Student: The target is holo-[acyl-carrier-protein] synthase from Gammaproteobacteria, and the site spans strands with adjoining helices and loops.

Target sequence: MIIGIGVDIAETARFEKLIAKYGVRFARRILTDDELAEFDRRKQSRVFLATRFAAKEAVAKALGTGIGVQLGFHSIQIDNDKQGKPLLRFLGSANDLLSRLEIKNALLSLSDEKHYVVAMVVLES

Starting nanobody: QLQLVESGGGLVQAGGSMRLSCAASRNIDNDYIGWHRQAPGKQRELVAKIIGGRIIYADSVKGRFTISRDNTKNTVYLQMNSLKVEDTAVYYCAANSRGSVNEYWGQGTQVTVSS

In silico complex, binder last:
Amino acid sequence: MIIGIGVDIAETARFEKLIAKYGVRFARRILTDDELAEFDRRKQSRVFLATRFAAKEAVAKALGTGIGVQLGFHSIQIDNDKQGKPLLRFLGSANDLLSRLEIKNALLSLSDEKHYVVAMVVLES
Amino acid sequence: QLQLVESGGGLVQAGGSMRLSCAASRNIDNDYIGWHRQAPGKQRELVAKIIGGRIIYADSVKGRFTISRDNTKNTVYLQMNSLKVEDTAVYYCAANSRGSVNEYWGQGTQVTVSS
Repeated sequence: MIIGIGVDIAETARFEKLIAKYGVRFARRILTDDELAEFDRRKQSRVFLATRFAAKEAVAKALGTGIGVQLGFHSIQIDNDKQGKPLLRFLGSANDLLSRLEIKNALLSLSDEKHYVVAMVVLES
Repeated sequence: QLQLVESGGGLVQAGGSMRLSCAASRNIDNDYIGWHRQAPGKQRELVAKIIGGRIIYADSVKGRFTISRDNTKNTVYLQMNSLKVEDTAVYYCAANSRGSVNEYWGQGTQVTVSS
């Protein structure tokens, strides 16, 4: 059963500006250590960073929460399979939260264009 | 619920080889299976993972370690070759289902590499 849906759209130019202003410190606020390694392999792509931000915001929207104590940027990780499909992982407190809410699956879809990225999350019980 | 049990650890001389096994209590044909390790006084780190058919290794083990699985036995393996003293750690197996919020961890198996 679908029990939550979240959508987030992010402008890639915003992330280009924030990286230029704050450097890697900004990316570190959004990305896990594993994601930071992938970010570097992708030559610190602003699209990569924007998609991870949007995906994590979409998770929070699907839960009806904000990013905060119970659900932080570092407790959500996005990986890609062999075909490039995004896969959600929940770490630490986020894993515990979603388990308490009896959420069994979380699905993610990403799309990007020149100026924008869109993330959609579906939560199932 | 999924239970994971690691085995195959022990004492080995530097330059040696060892194979770890992770037996799952049920089918683990899913999105994520990984090996992690934690050395004394250090944070747990990823060693190798299989995610959606993609295999990724930590830089420190690339070329020396091989992750594989046998779905008929619900078992994941970590073949460790050319072992170094810095590979000494407790090794943990972790898994979750495709998109699942349930993350399962084994109790860990000690690997000690002596010079």

How should I read the comparisons?

Tutor: Structures and outcomes alike are computed, with every binding verdict resting on a predicted interface rather than a measurement. Each variant is compared with the parent sequence, the best design so far. Numbering is sequential along each chain. Mutated residues are the binder's, and the partners they touch are the target's.

Student: Take Y32→L, G52→D and R98→Y. Y32 in CDR1 rests on target R89, G52 in CDR2 shares a backbone hydrogen bond with K82, and R98 in CDR3 grazes N105. What happens to binding?

Tutor: Predicted binding drops sharply. No reliable pose emerges, so contacts cannot single out a culprit.

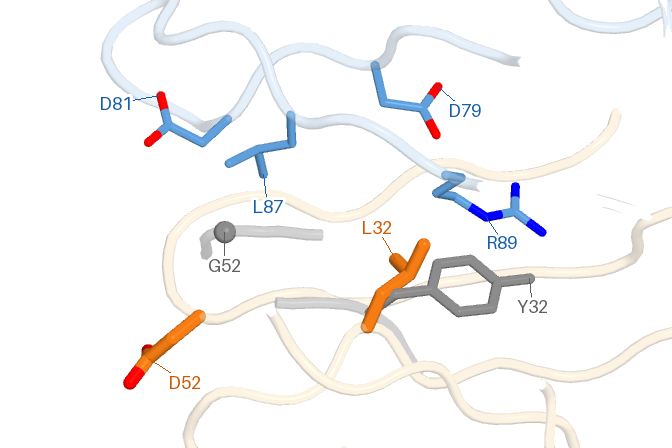
G52→D and Y32→L overlaid on the parent pose near target D79, D81, L87 and R89, with old side chains gray, new ones orange and target residues blue. The close-ups each come from a single predicted structure, whose polar contacts are dashed; the text goes by what most predictions agree on, which may be fewer bonds.

Student: Rate R98→N, V101→Y and N102→R as positive, negative or null for affinity. R98 brushes target N105, V101 nestles among F90, L98, I103 and K104, and N102 hydrogen-bonds to S99.

Tutor: Strongly negative, by prediction, with no dependable pose. Tyrosine may be too large for valine's mostly hydrophobic niche.

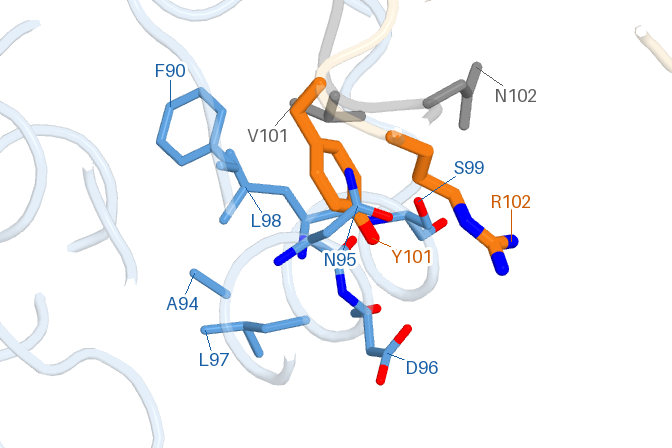
V101→Y and N102→R overlaid on the parent pose near target F90, N95, L98 and S99.

Student: Does the nanobody bind better with N96→L and S100→Q in CDR3? N96 just reaches target R89, and S100 hydrogen-bonds to the K104 backbone.

Tutor: Yes, far better in the model, making this the parent sequence. L96 lies against R89, while Q100 skims L88, K104 and N105. The pose shifts, bringing binder R98 onto target K85 and P86 but breaking binder G52's backbone bond. Leucine plausibly suits arginine's hydrocarbon stretch, though either mutation could drive the gain.

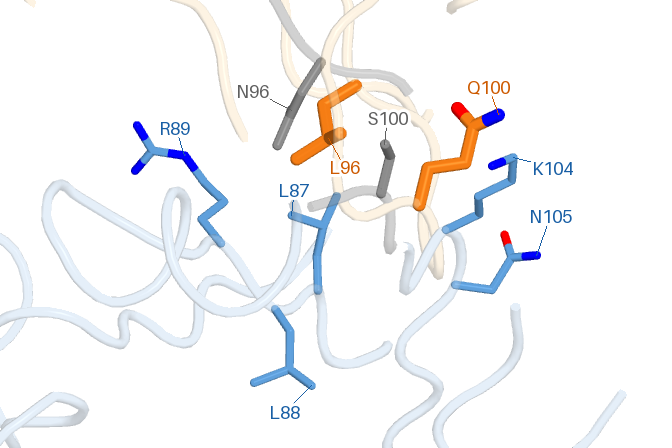
S100→Q and N96→L beside target L88, R89, K104 and N105.

Student: What happens with D29→Q, N30→I and L96→V? In CDR1, D29 salt-bridges to target K82 and N30 contacts D81 and Q83, while L96 leans on R89.

Tutor: Expected binding falls steeply, without a trustworthy pose. Losing the charge pair or shortening leucine could each contribute.

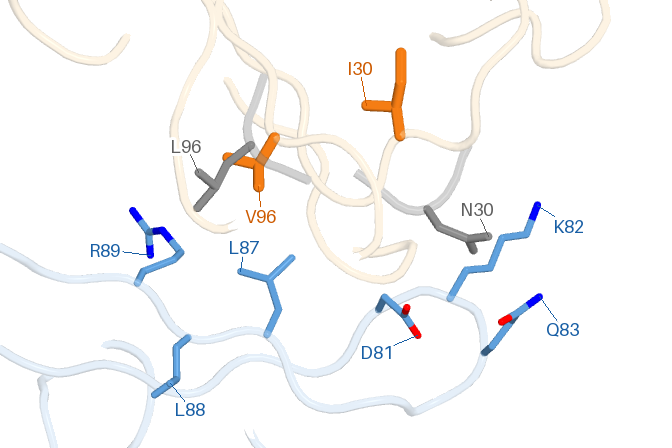
N30→I and L96→V overlaid on the parent pose near target D81, Q83 and R89.

Student: How would you rate N30→F, G52→D and G99→T? N30 touches target D81 and Q83, G52 grazes N80 through K82, and G99 pairs backbones with A106.

Tutor: Very negative for predicted affinity, and the pose is uncertain. Threonine might crowd the backbone pairing, and aspartate might repel target D81.

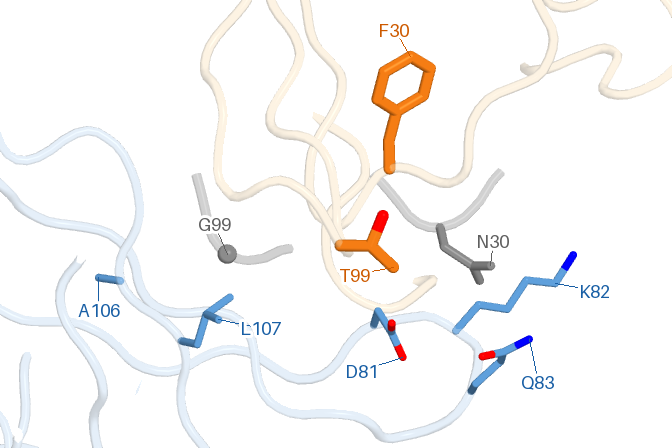
G99→T and N30→F overlaid on the parent pose near target D81, Q83 and A106.

Student: Is binding better with K49→G, G52→D and Q100→L? K49 in CDR2 salt-bridges to target D34 near the like-charged R89. G52 lightly touches N80 through K82, as Q100 does L88, K104 and N105.

Tutor: No, it is predicted to be far worse, with no convincing pose. Glycine cannot keep that salt bridge, and G52→D is again a suspect, but neither is isolated.

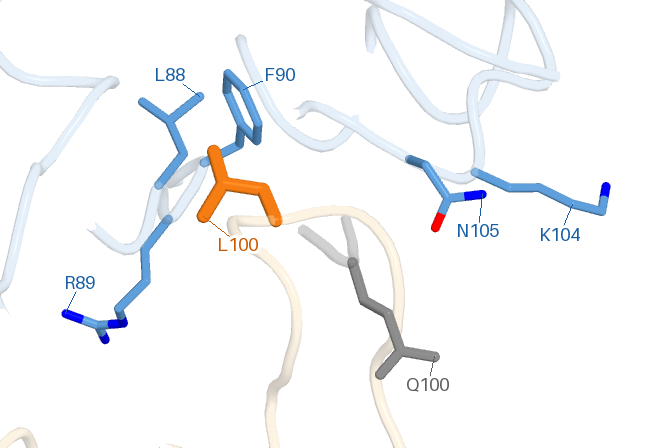
Q100→L overlaid on the parent pose near target L88, K104 and N105.

Student: Consider D29→S, N30→I and I51→V. D29 pairs with target K82, N30 meets D81 and Q83, and I51 in CDR2 sits on D79. How does binding respond?

Tutor: Computed binding decreases greatly. V51 still meets D79, but S29 and I30 hold no lasting contact, and binder L96 comes off target R89. Losing CDR1's polar contacts seems the likelier cause.

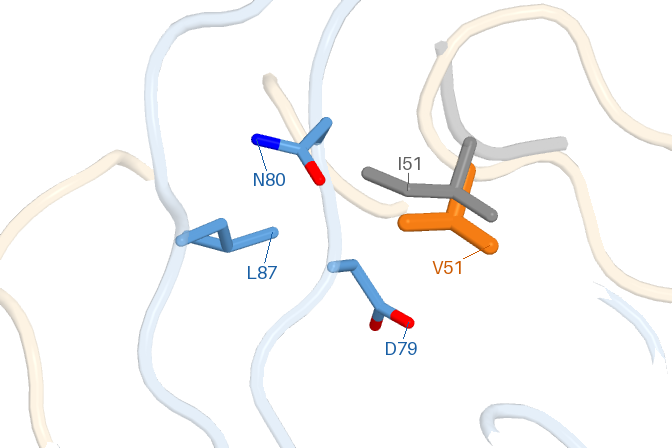
I51→V beside target D79, N80 and L87.

Student: Rate I56→S with R98→Y. I56 in CDR2 has no stable partner. R98 lies across target K85, P86 and L87, hydrogen-bonding to the P86 and L108 backbones.

Tutor: Positive, the prediction says, so both enter the parent sequence. S56 has no stable partner either. Y98 covers K85, P86 and L107 and keeps the L108 bond. A neutral ring may sit comfortably beside lysine, but serine's share is unknown.

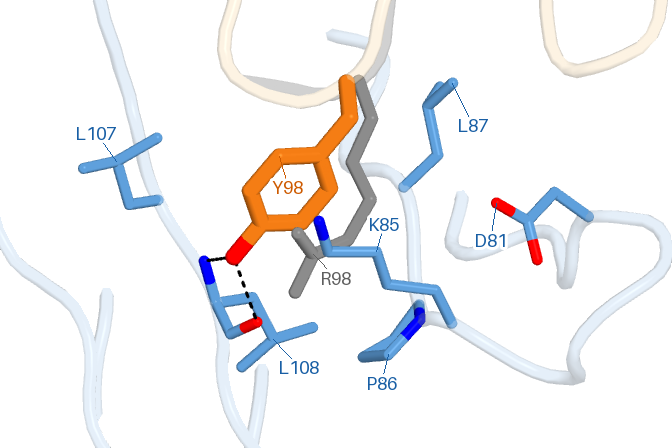
R98→Y beside target K85, P86, L107 and L108.

Student: Does it bind better with N30→K and Y98→K? N30 now rests on target D81 alone, and Y98 on K85, P86 and L107.

Tutor: No, much worse as modelled, with no settled pose. The added positive charges may be unwelcome near target K82 and K85.

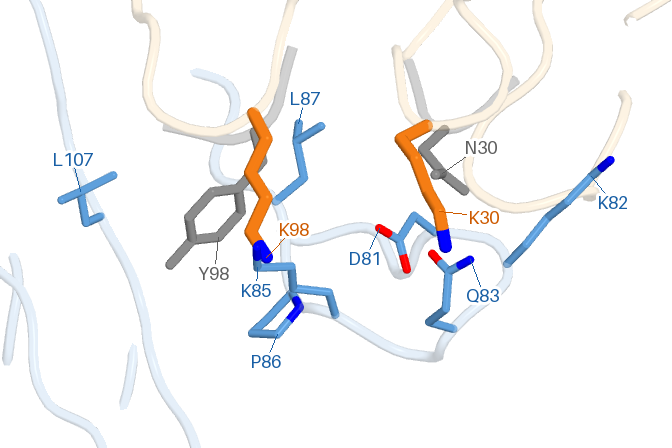
Y98→K and N30→K overlaid on the parent pose near target D81, K82 and K85.

Student: What do D29→Q and Y98→D do to binding? D29 now only brushes target K82, while Y98 covers K85, P86 and L107.

Tutor: Predicted binding weakens severely, leaving no credible pose. Aspartate is probably too short and polar to replace the ring's packing, even with a lysine nearby.

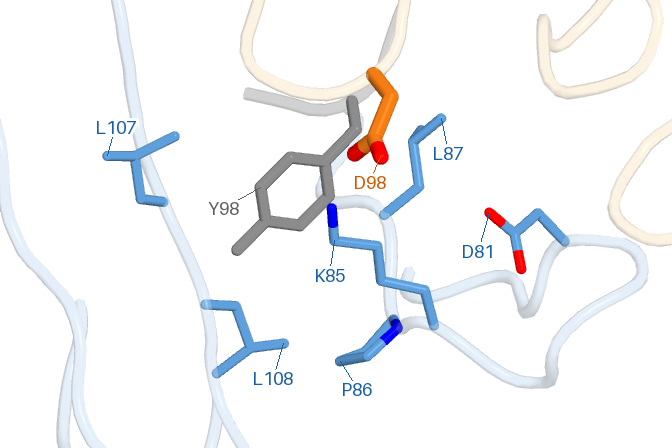
Y98→D overlaid on the parent pose near target K85, P86 and L107.

Student: Are K49→Y, Y98→R and N102→Y together positive, negative or null? K49 pairs with target D34 near R89, Y98 covers K85, P86 and L107, and N102 skims N95 and S99.

Tutor: Positive for expected affinity, and this becomes the parent sequence. Y49 hydrogen-bonds to D34 and Q77. Y102 lies along S99, I103 and K104, bonding to the L98, S99 and I103 backbones. R98 returns to K85, P86 and L87, and binder D29 regains its salt bridge. The tyrosines may help by combining packing with hydrogen bonds, with Y49 also removing a positive charge near target R89.

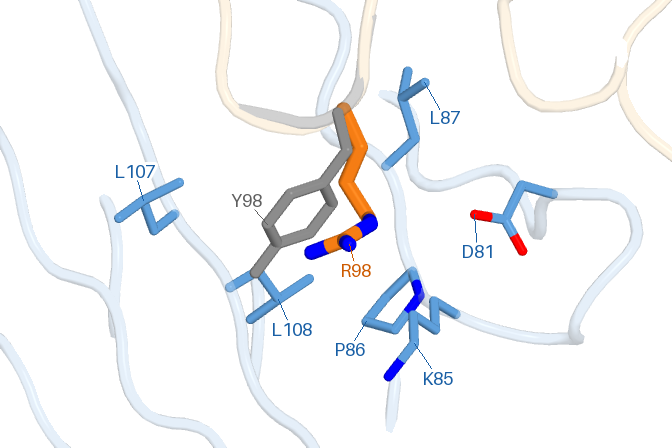
Y98→R beside target K85, P86 and L87.

Student: Do Y32→E and R98→E improve binding? Y32 rests on and hydrogen-bonds to target R89, and R98 spans K85 through L87.

Tutor: No, predicted binding is far worse, and no firm pose appears. Glutamates look complementary to target R89 and K85, but lost packing and the acidic D79 and D81 nearby may outweigh that.

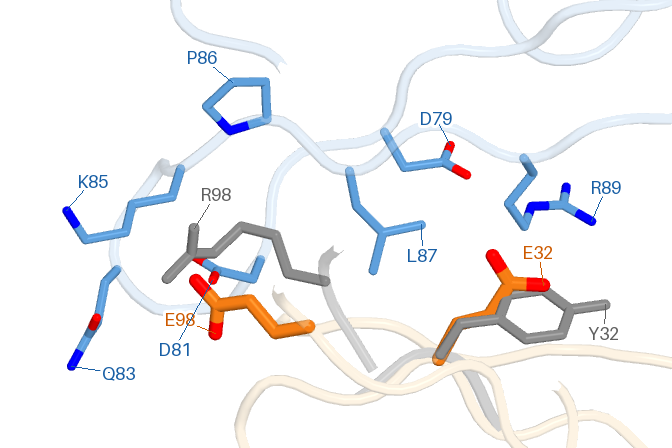
R98→E and Y32→E overlaid on the parent pose near target D79, D81, K85 and R89.

Student: Suppose S97→R comes with R98→Y. S97 grazes target L87, and R98 spans K85 through L87. What happens?

Tutor: Modelled binding stays about level, so the parent sequence stands. R97 also just grazes L87, while Y98 recovers its L107 contact and L108 bond. Arginine and tyrosine both seem able to cover this patch.

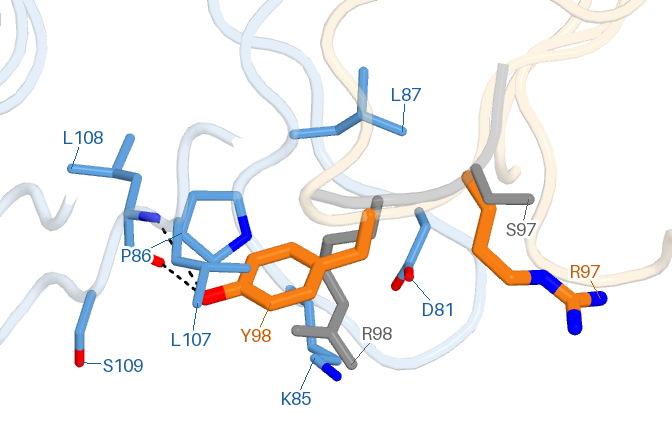
R98→Y and S97→R beside target K85, L87, L107 and L108.

Student: Rate R54→G with Y102→K. R54 in CDR2 salt-bridges to target E38 and D79 and bonds to the D34 backbone. Y102 bonds to the L98, S99 and I103 backbones.

Tutor: Negative, as computed. Neither G54 nor K102 keeps a steady contact, so either loss could account for the decline.

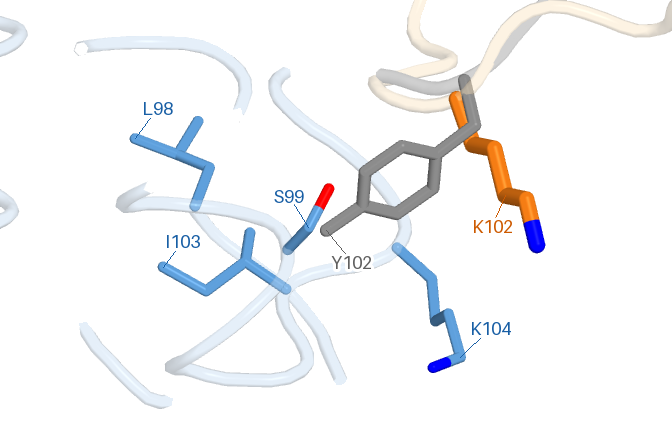
Y102→K beside target L98, S99, I103 and K104.

Student: Is binding better with G52→N and Y102→Q? G52 skims target N80 through K82, and Y102 lies along S99, I103 and K104.

Tutor: No, it is predicted to be about the same, and neither is carried forward. N52 hydrogen-bonds to the N80 and D81 backbones, and Q102 to N95. These bonds may offset the lost ring.

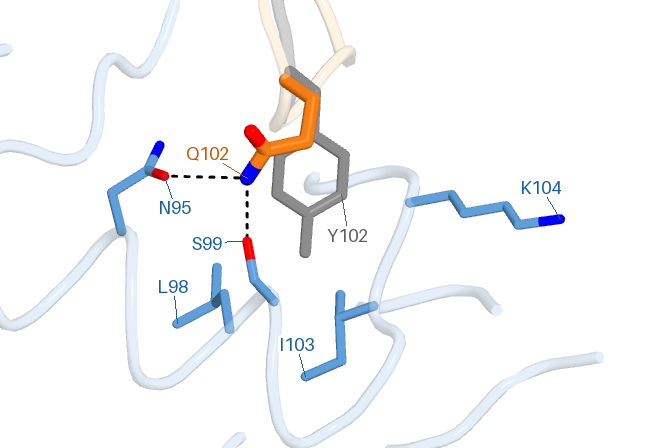
Y102→Q beside target N95, S99, I103 and K104.

Student: What happens with S97→M, R98→L and Q100→D? S97 brushes target L87, R98 covers K85 through L87, and Q100 skims L88, K104 and N105.

Tutor: Expected binding decreases drastically. Leucine may lack the reach of arginine or tyrosine, but without a reliable pose the cause stays open.

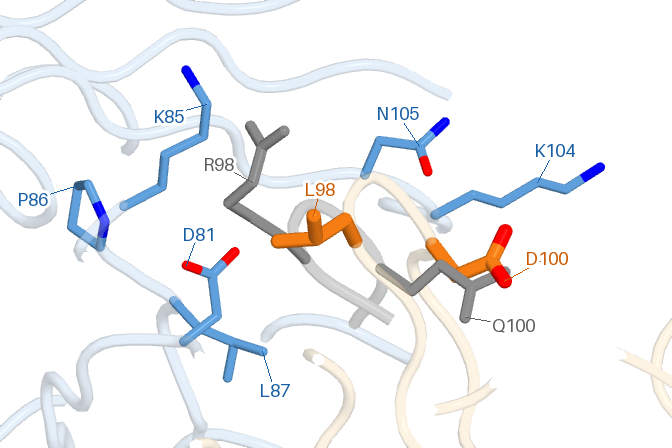
R98→L and Q100→D overlaid on the parent pose near target K85, L87, K104 and N105.

Student: Which design ranks highest overall?

Tutor: The one carrying K49→Y, I56→S, N96→L, S100→Q and N102→Y. It is predicted to bind far better than the start, with a confidently modelled interface.

Its sequence: QLQLVESGGGLVQAGGSMRLSCAASRNIDNDYIGWHRQAPGKQRELVAYIIGGRISYADSVKGRFTISRDNTKNTVYLQMNSLKVEDTAVYYCAALSRGQVYEYWGQGTQVTVSS

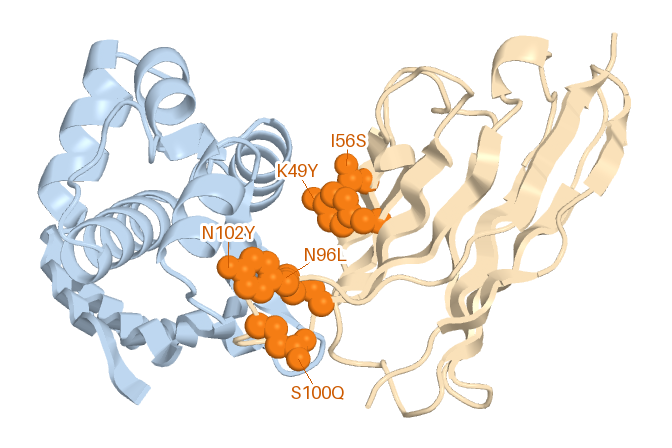
The final complex, with the target pale blue, the binder pale orange and side chains that differ from the start as orange spheres.

Student: What does this target want from a binder?

Tutor: In the binder's CDR3, the predictions favor leucine at 96 against target R89, arginine or tyrosine at 98 over K85 and P86, and glycine at 99 pairing with the A106 backbone. Compact, hydrophobic V101 fits against target F90, L98 and I103. Tyrosine at 102 adds packing and hydrogen bonds, though glutamine ranks similarly alongside G52→N.

In CDR2, binder R54 answers the acidic target E38 and D79, while binder Y49 and S56 hydrogen-bond to target D34 in the final model. In CDR1, the predictions favor acidic D29 and polar N30 against the target's K82 and Q83 loop, and aromatic Y32 on target R89.

They disfavor variants that strip those CDR1 contacts, put aspartate at binder position 52, place an acid at 98, or enlarge 99 or 101. Because the mutations come in groups, each single-position preference remains an inference.